The target is a YtkA-like domain-containing protein from Gemmatimonadota.

Its sequence is: MNLRGTAFAIVAAILVGACTESNKGTDVRHWTDDLAVRISVDPMPPRAQEQIVYKVIVTDKKSNQPIDTGEGRIFATSHDGASASDGLAKGKEVGTYYARLSFITSGDWAIALQFRRDTSNRRTALQRMDWIQSVAAPTPGN

Our starting nanobody, numbered sequentially along the chain, is: QVQLVESGGGLVQAEGSLRLSCLVSGDAASIYDMGWYRQAPGKQREFVARILYTGSTYYADSVRGRFTISKDNSKKTLYLQMGSLQPEDTAVYYCRLLSLYDYWGQGTQVTVSS

Backbone model:
């Protein structure tokens, strides 16, 4: 008789696992004193043990003109100390840069972009932007 | 230009302790992530510990709980406090700045005798 009321907890748990998603790090915007930077990732969601591509678009914050004279690098660090990095390569579109990373593990990775807007002038400041990238589990069967 | 100078290595008995220092000369130490790596004879250089410029820390499994990375931005110095040292920790320890230009120190020898 006392056990009839205890069955109710089961129903609520069924909703949970399928609804969890993370979009952290898939489309990120940063502003510095002089830069407007947009970073996106492909594929979405990014998965561990697959190559992913960061697209980095850099414009002057005041003029909104693209900046194609820069150089940069993306760094990624997992909670267990795994790391990946790649230098930015200029894309065909002015002010667009690409980096390719592969994350060995899923989870949240600390991402940093270091960028200098003018390679011809080393006195131009090296700037840093940080975000978190959520990385999905590897595709099954690969 | 940035230069890194490690110090604090030496000979120590097992279960002993050492504190390594890495002095960073030049600009911008406060904006870099920094780390310690080590290379034992005949092995590849391996990750030991990292500190992000935000202060978050990361450790290799082999040293977690025994080693502590820290930094003092006002002194431009990175530290590695090593405790409960074992013979397997014997290596040359390197300081690194994670930068567009990838800076490394020359290394400091740590030898742990049994």
């Amino acid at each position: 008789m006392n056990l009839r009321g205890t069955a109710f907890a089961i129903v609520a748990a069924i909703l949970v696992g399928a609804c969890t998603e993370s979009n952290k790090g898939t489309d990120v915007r940063h502003w510095t004193d002089d830069l407007a930077v947009r970073i996106s990732v492909d594929p979405m969601p990014p998965r561990a043990q697959e190559q992913i591509v960061y697209k980095v678009i850099v414009t002057d914050k005041k003029s909104n003109q693209p900046i194609d004279t820069g150089e940069g690098r993306i760094f990624a660090t997992s909670h267990d100390g795994a790391s990946a990095s790649d230098g930015l390569a200029k894309g065909k579109e002015v002010g667009t840069y690409y980096a390719r990373l592969s994350f060995i593990t899923s989870g949240d990775w600390a991402i940093a972009l270091q960028f200098r807007r003018d390679t011809s002038n080393r006195r131009t400041a090296l700037q840093r932007m940080d975000w978190i990238q959520s990385v999905a589990a590897p595709t099954p069967g690969n | 230009q940035v230069q890194l100078v490690e110090s604090g290595g030496g000979l120590v008995q097992a279960e002993g302790s050492l504190r390594l220092s890495c002095l960073v000369s030049g600009d911008a130490a406060s904006i870099y992530d920094m780390g310690w790596y080590r290379q034992a004879p005949g092995k590849q250089r391996e990750f030991v510990a990292r500190i992000l410029y935000t202060g978050s820390t990361y450790y290799a499994d082999s040293v977690r709980g025994r080693f502590t990375i820290s930094k003092d931005n006002s002194k431009k110095t990175l530290y590695l406090q090593m405790g409960s040292l074992q013979p397997e920790d014997t290596a040359v320890y390197y300081c690194r700045l994670l930068s567009l230009y990838d800076y490394w120190g020359q290394g400091t020898q740590v030898t742990v005798s049994s």

Every structure here, and every effect on binding, comes from a computer's assessment of the interface rather than from a measurement.

We begin with I31V in CDR1, where the binder's Ile31 makes a backbone hydrogen bond to the target's Arg128. The I31V mutant is predicted to bind the target worse. It has no reliable placement on the target, and since valine offers the same backbone, the contacts don't explain the loss. The starting design remains the parent sequence, our best so far.

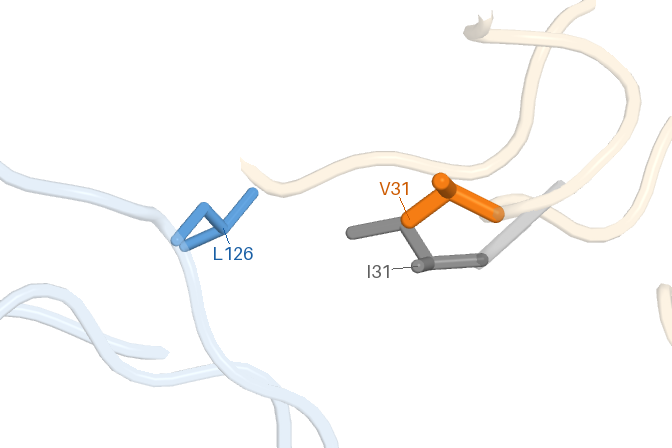
I31V near target Leu126, with the old side chain in gray, the new one in orange and the target in blue. Throughout, dashed lines are the polar contacts of just the one model drawn; the discussion ignores those that don't recur across predictions.

Next is A29S+S30G, at two CDR1 positions that have no lasting contact with the target. If the binder undergoes these swaps, its complex is expected to form far more readily. Ser29 only grazes target Leu126, and Gly30 still has no steady partner. Elsewhere, binder Ile31 gains packing against target Gln127 and binder Leu100 against target Arg73, while the binder's Tyr32 and Tyr58 let go of the target's Gln114 and Ser78, respectively. Perhaps the loop settles into a more suitable shape, but we can't credit either swap alone. Both enter the parent sequence.

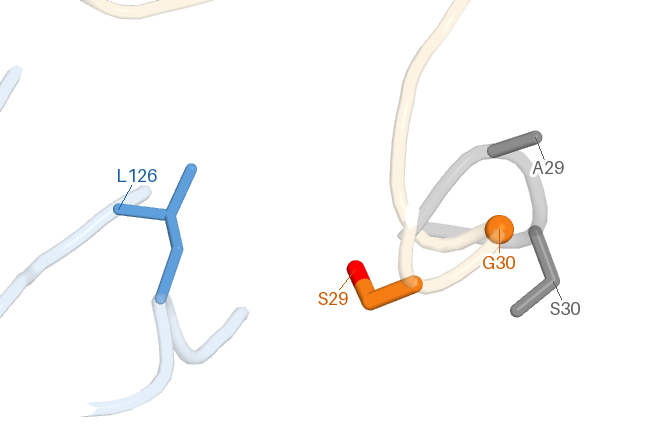
A29S+S30G beside target Leu126, with the old binder laid onto the new pose.

Over in CDR3, Y101H replaces a tyrosine that hydrogen-bonds to target Glu71. Once it is introduced, the modelled binder is neither tighter nor weaker. His101 merely brushes target Arg73, but binder Leu100 gains a backbone hydrogen bond to that arginine, and binder Tyr58 returns to target Ser78. Those gains may offset the lost bond. We keep Tyr101.

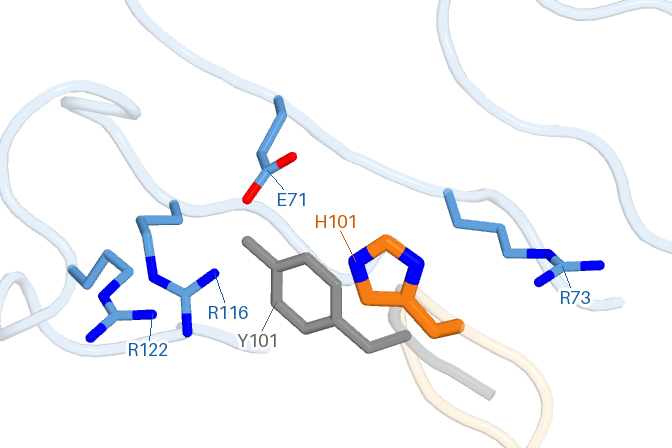
Y101H with target Glu71, Arg73, Arg116 and Arg122.

Now take L52K in CDR2, where the leucine lightly touches the target's Thr77 and Ala110. When this swap goes into the parent sequence, predicted binding is greatly weakened. No convincing complex emerges. A plausible reading is that lysine's charge is poorly accommodated beside these small, uncharged strand residues, and Leu52 stays.

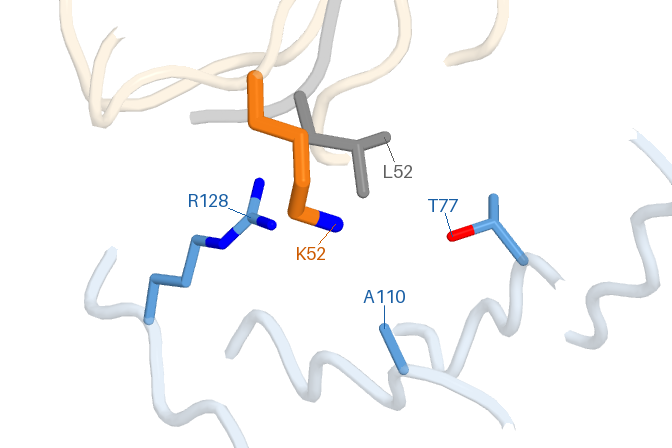
L52K with target Thr77, Ala110 and Arg128.

Back in CDR1, Y32R changes a tyrosine that rests against target Leu126. Here is the computed call: binding is sharply down. The mutant can't be placed with confidence. It may miss the aromatic ring, and a positive charge near target Arg128 could add to the cost. We keep the tyrosine.

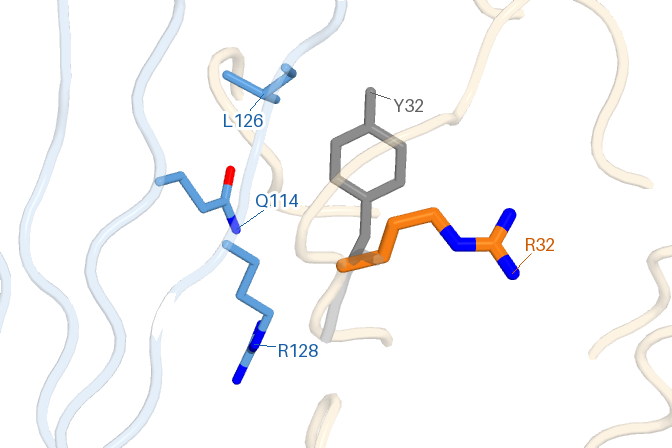
Y32R laid onto the earlier design's pose, with target Gln114, Leu126 and Arg128.

Y53W enlarges a CDR2 ring that lies against target Arg128. After this swap, predicted binding deteriorates. Trp53 itself touches plenty, packing against the target's Phe75, Ala110, Ile111, Ala112 and Arg128 and hydrogen-bonding to its Thr77. But the binder shifts: its Ile31 leaves target Leu126 and Gln127, and its Asp33 loses a salt bridge to target Arg128. The bigger ring seems to win contacts at its neighbours' expense, and it is not carried forward.

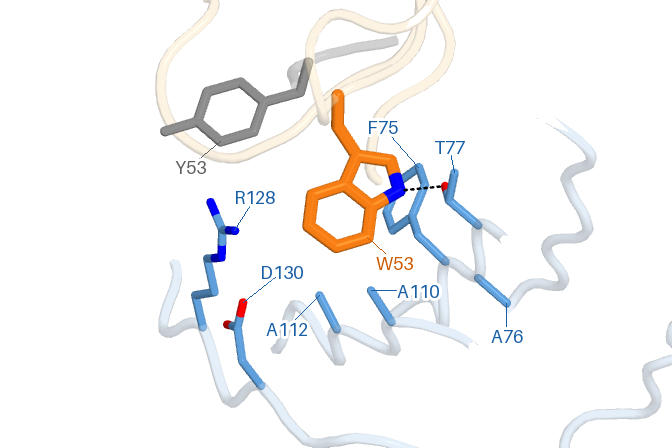
Y53W with target Phe75, Thr77, Ala110, Ala112 and Arg128 among the residues drawn, and the old binder laid onto the new pose.

Y53W+L98K pairs that same swap beside target Arg128 with one in CDR3, where Leu98 sits against target Phe75 and makes a backbone hydrogen bond to target Gln114. This mutant is predicted to bind far worse than the parent sequence. It has no dependable pose. Since Y53W alone costs less, the lysine probably adds harm by putting a charge against a hydrophobic ring. Neither swap is kept.

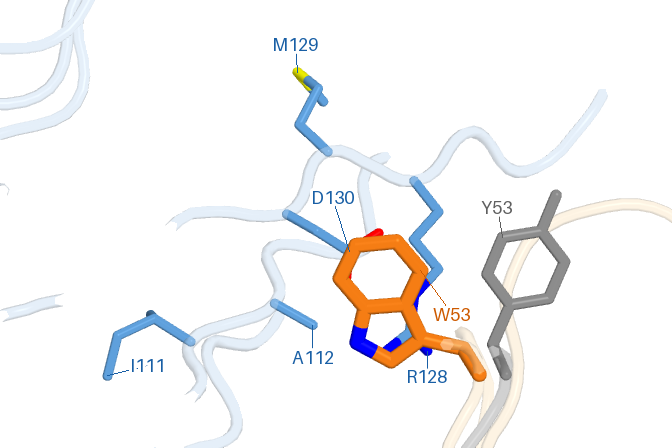
The Y53W swap of this mutant, laid onto the earlier design's pose, with target Ile111, Ala112, Arg128, Met129 and Asp130.

What about T54I? This CDR2 threonine just reaches target Asp130. With the swap, the complex is expected to form much less readily. Ile54 still skims that aspartate, but binder Ile31 loses its packing with target Leu126 and its backbone bond to target Arg128, and binder Leu98 loses its backbone bond to target Gln114. A greasy side chain may suit an acidic neighbour poorly, though the local contact hardly explains such distant losses. Thr54 stays.

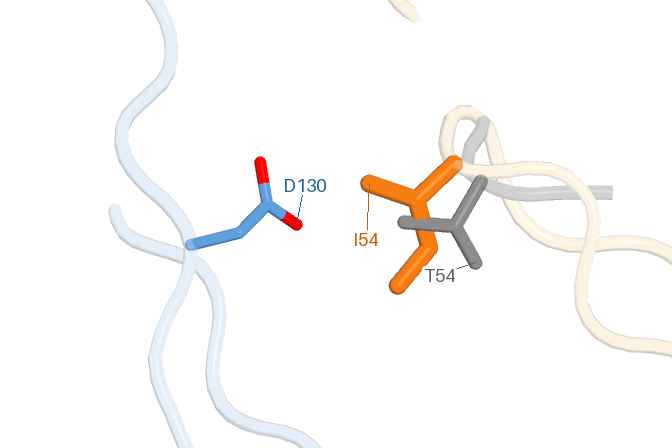
T54I beside target Asp130.

Y32M puts a flexible, uncharged side chain in place of the CDR1 tyrosine leaning on target Leu126. Once it is introduced, the nanobody becomes a much weaker binder in the prediction. Met32 finds no stable contact, and binder Ile31 comes away from target Gln127. With both arginine and methionine faring badly, charge can't be the whole story, and the position probably needs tyrosine's ring or its hydroxyl. The parent sequence is unchanged.

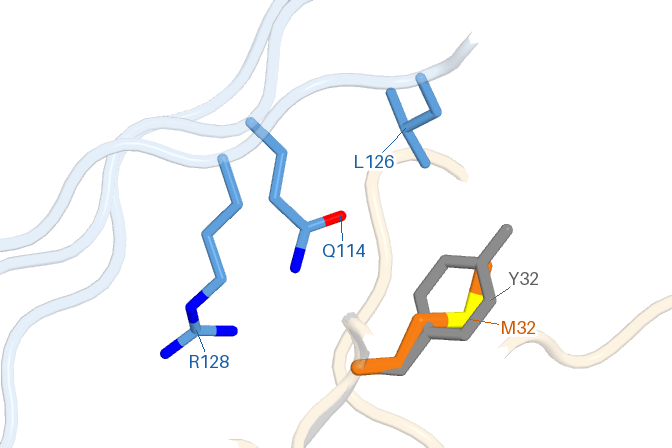
Y32M with target Gln114, Leu126 and Arg128.

S29Y+Y101N alters two loops. In CDR1, Ser29 grazes target Leu126, and in CDR3, Tyr101 bonds to target Glu71. When the pair goes into the parent sequence, computed binding is severely weakened. There is no trustworthy pose to inspect. Added bulk might crowd CDR1, or asparagine might fall short of the glutamate, but we can't separate the two. Both are dropped.

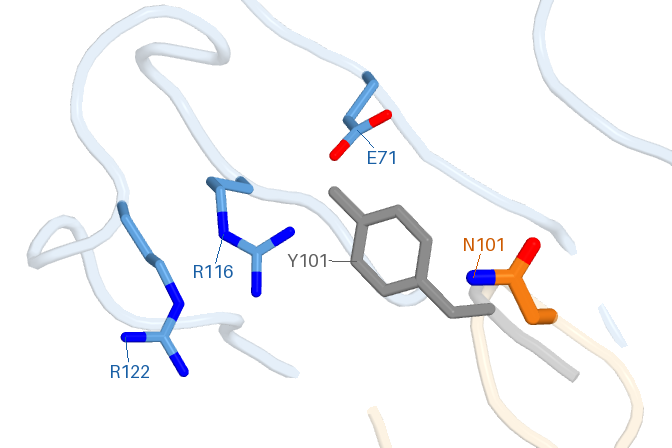
The Y101N swap with target Glu71, Arg116 and Arg122.

S29R+S99N again changes the serine beside target Leu126, along with a CDR3 serine in glancing contact with the target's Arg73, Phe75, Gln114 and Leu126. The prediction here is that binding is far down. The bound arrangement is uncertain. Both swaps enlarge a small residue, so crowding at either site is a reasonable guess. We keep both serines.

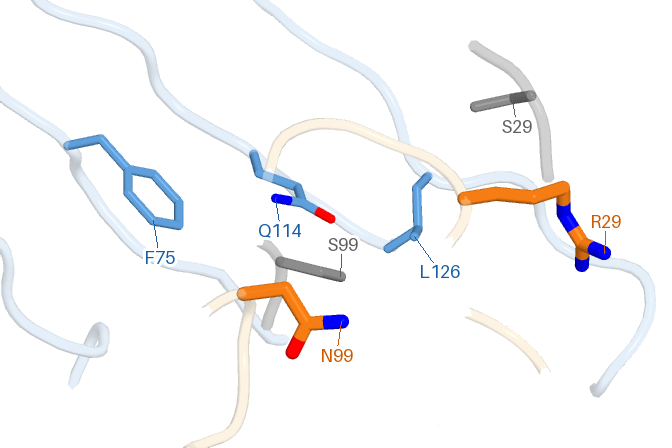
S29R+S99N with target Phe75, Gln114 and Leu126.

Now I31V comes up again, this time following Ser29 and Gly30 in CDR1. In this parent sequence, Ile31 packs against the target's Leu126, Gln127 and Arg128, with a backbone hydrogen bond to the arginine. After the swap, predicted binding improves. Val31 holds all of these except Gln127, and binder Ser99 gains a hydrogen bond to target Gln114. The same swap hurts in the starting design, so the altered loop presumably changes which side chain fits. Val31 joins the parent sequence.

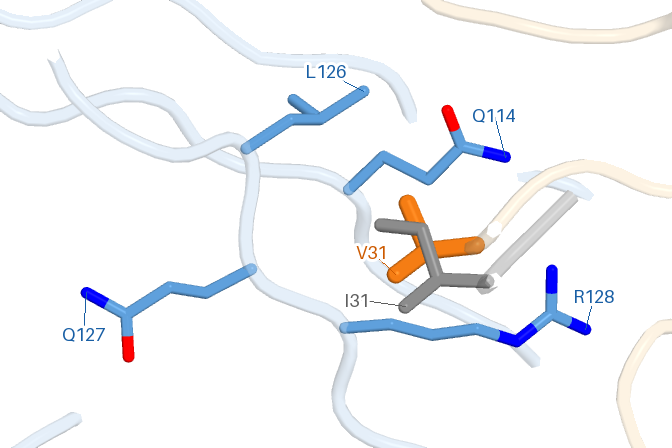
I31V with target Gln114, Leu126, Gln127 and Arg128.

Y53S removes the CDR2 ring lying against target Arg128 and leaves a small hydroxyl side chain. This mutant is computed to bind far worse. No clear pose is found. Aromatic rings stack well on arginine, and with serine apparently too small and tryptophan too large, tyrosine looks like the size that fits. It stays.

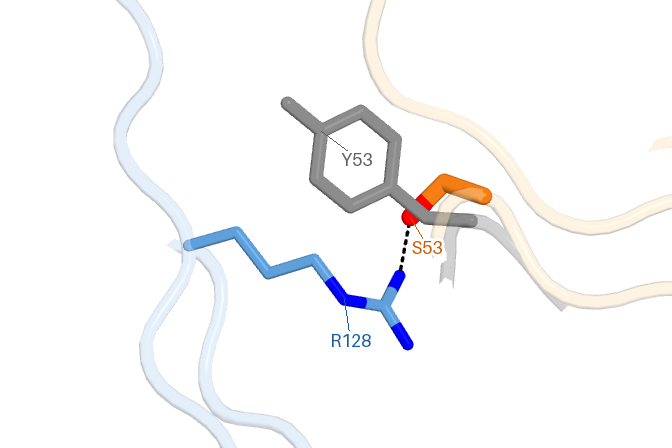
Y53S beside target Arg128.

T54V+L100N combines a swap at the CDR2 threonine near target Asp130 with one in CDR3. There, Leu100 nestles among the target's Glu71, Gly72, Arg73, Gln114 and Leu126, and its backbone bonds to that glutamine. If the binder takes both swaps, the complex is expected to form far less readily. We get no credible placement. Losing leucine's broad nonpolar surface could be costly, but valine also removes the hydroxyl at position 54, as isoleucine does, so either may be responsible. Neither is retained.

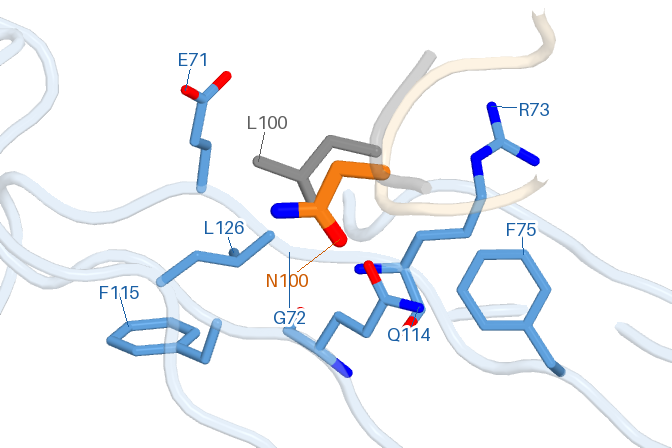
The L100N swap, laid onto the earlier design's pose, with target Glu71, Gly72, Arg73, Phe75, Gln114, Phe115 and Leu126.

D33E lengthens by one carbon the CDR1 aspartate that forms a salt bridge with target Arg128. Once it is introduced, the nanobody is predicted to become a tighter binder. Glu33 gives up the bridge and hydrogen-bonds to target Ser83. Binder Gly30 gains a backbone bond to target Gln114, and binder Tyr32 now packs against target Phe75 and bonds to target Thr77. In exchange, binder Val31 stops packing against target Leu126 and Arg128, and binder Tyr58 leaves target His79. The longer acid appears to let CDR1 reseat on the target's strands, and we keep it.

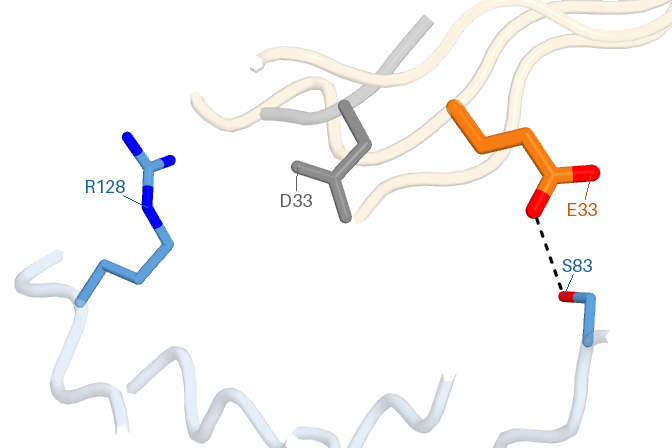
D33E with target Ser83 and Arg128.

That makes A29S+S30G+I31V+D33E the best design overall. It is predicted to bind far better than the start, with moderate confidence in the modelled interface.

Its sequence is: QVQLVESGGGLVQAEGSLRLSCLVSGDASGVYEMGWYRQAPGKQREFVARILYTGSTYYADSVRGRFTISKDNSKKTLYLQMGSLQPEDTAVYYCRLLSLYDYWGQGTQVTVSS

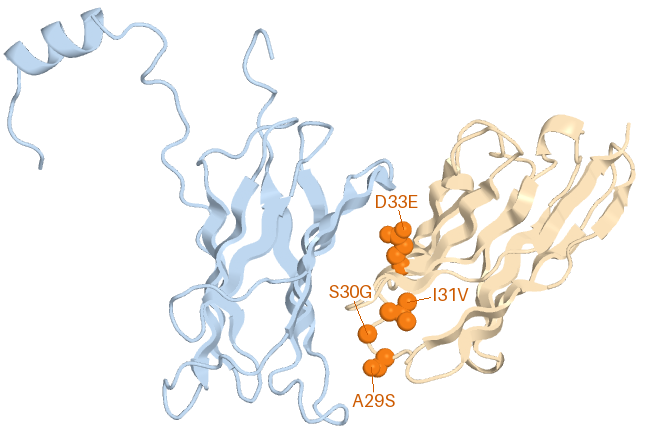
The whole final complex, with the target in pale blue, the binder in pale orange and the side chains that differ from the start as orange spheres.

So what does this target want from a binder? In CDR1, the predictions favor the small pair Ser29 and Gly30, with Val31 only once that pair is present. They favor Tyr32 against the target's Phe75, Ala112 and Thr77, and Glu33 reaching the target's Ser83. In the final model, binder Asp27 also forms a salt bridge with target Arg122, though no swap tests it.

In CDR2, they favor uncharged Leu52 on target Thr77, Tyr53 lying on target Arg128 and bonding to target Asp130, and small, polar Thr54. The binder's Arg50 and Tyr58, both untested, hold the stretch around target Gly81. In CDR3, Leu98 and Leu100 supply nonpolar packing around the target's Phe75 and Leu126, while the backbone of Ser99 and Leu100 bonds to target Arg73. Binder Tyr101 reaches target Glu71, although histidine does about as well there.

The predictions argue against positive charges at binder positions 32, 52 and 98, against removing the ring at 32 or resizing it at 53, and against a greasy residue at 54. Above all, they favor side chains that let the loops sit well together, even at the price of a salt bridge.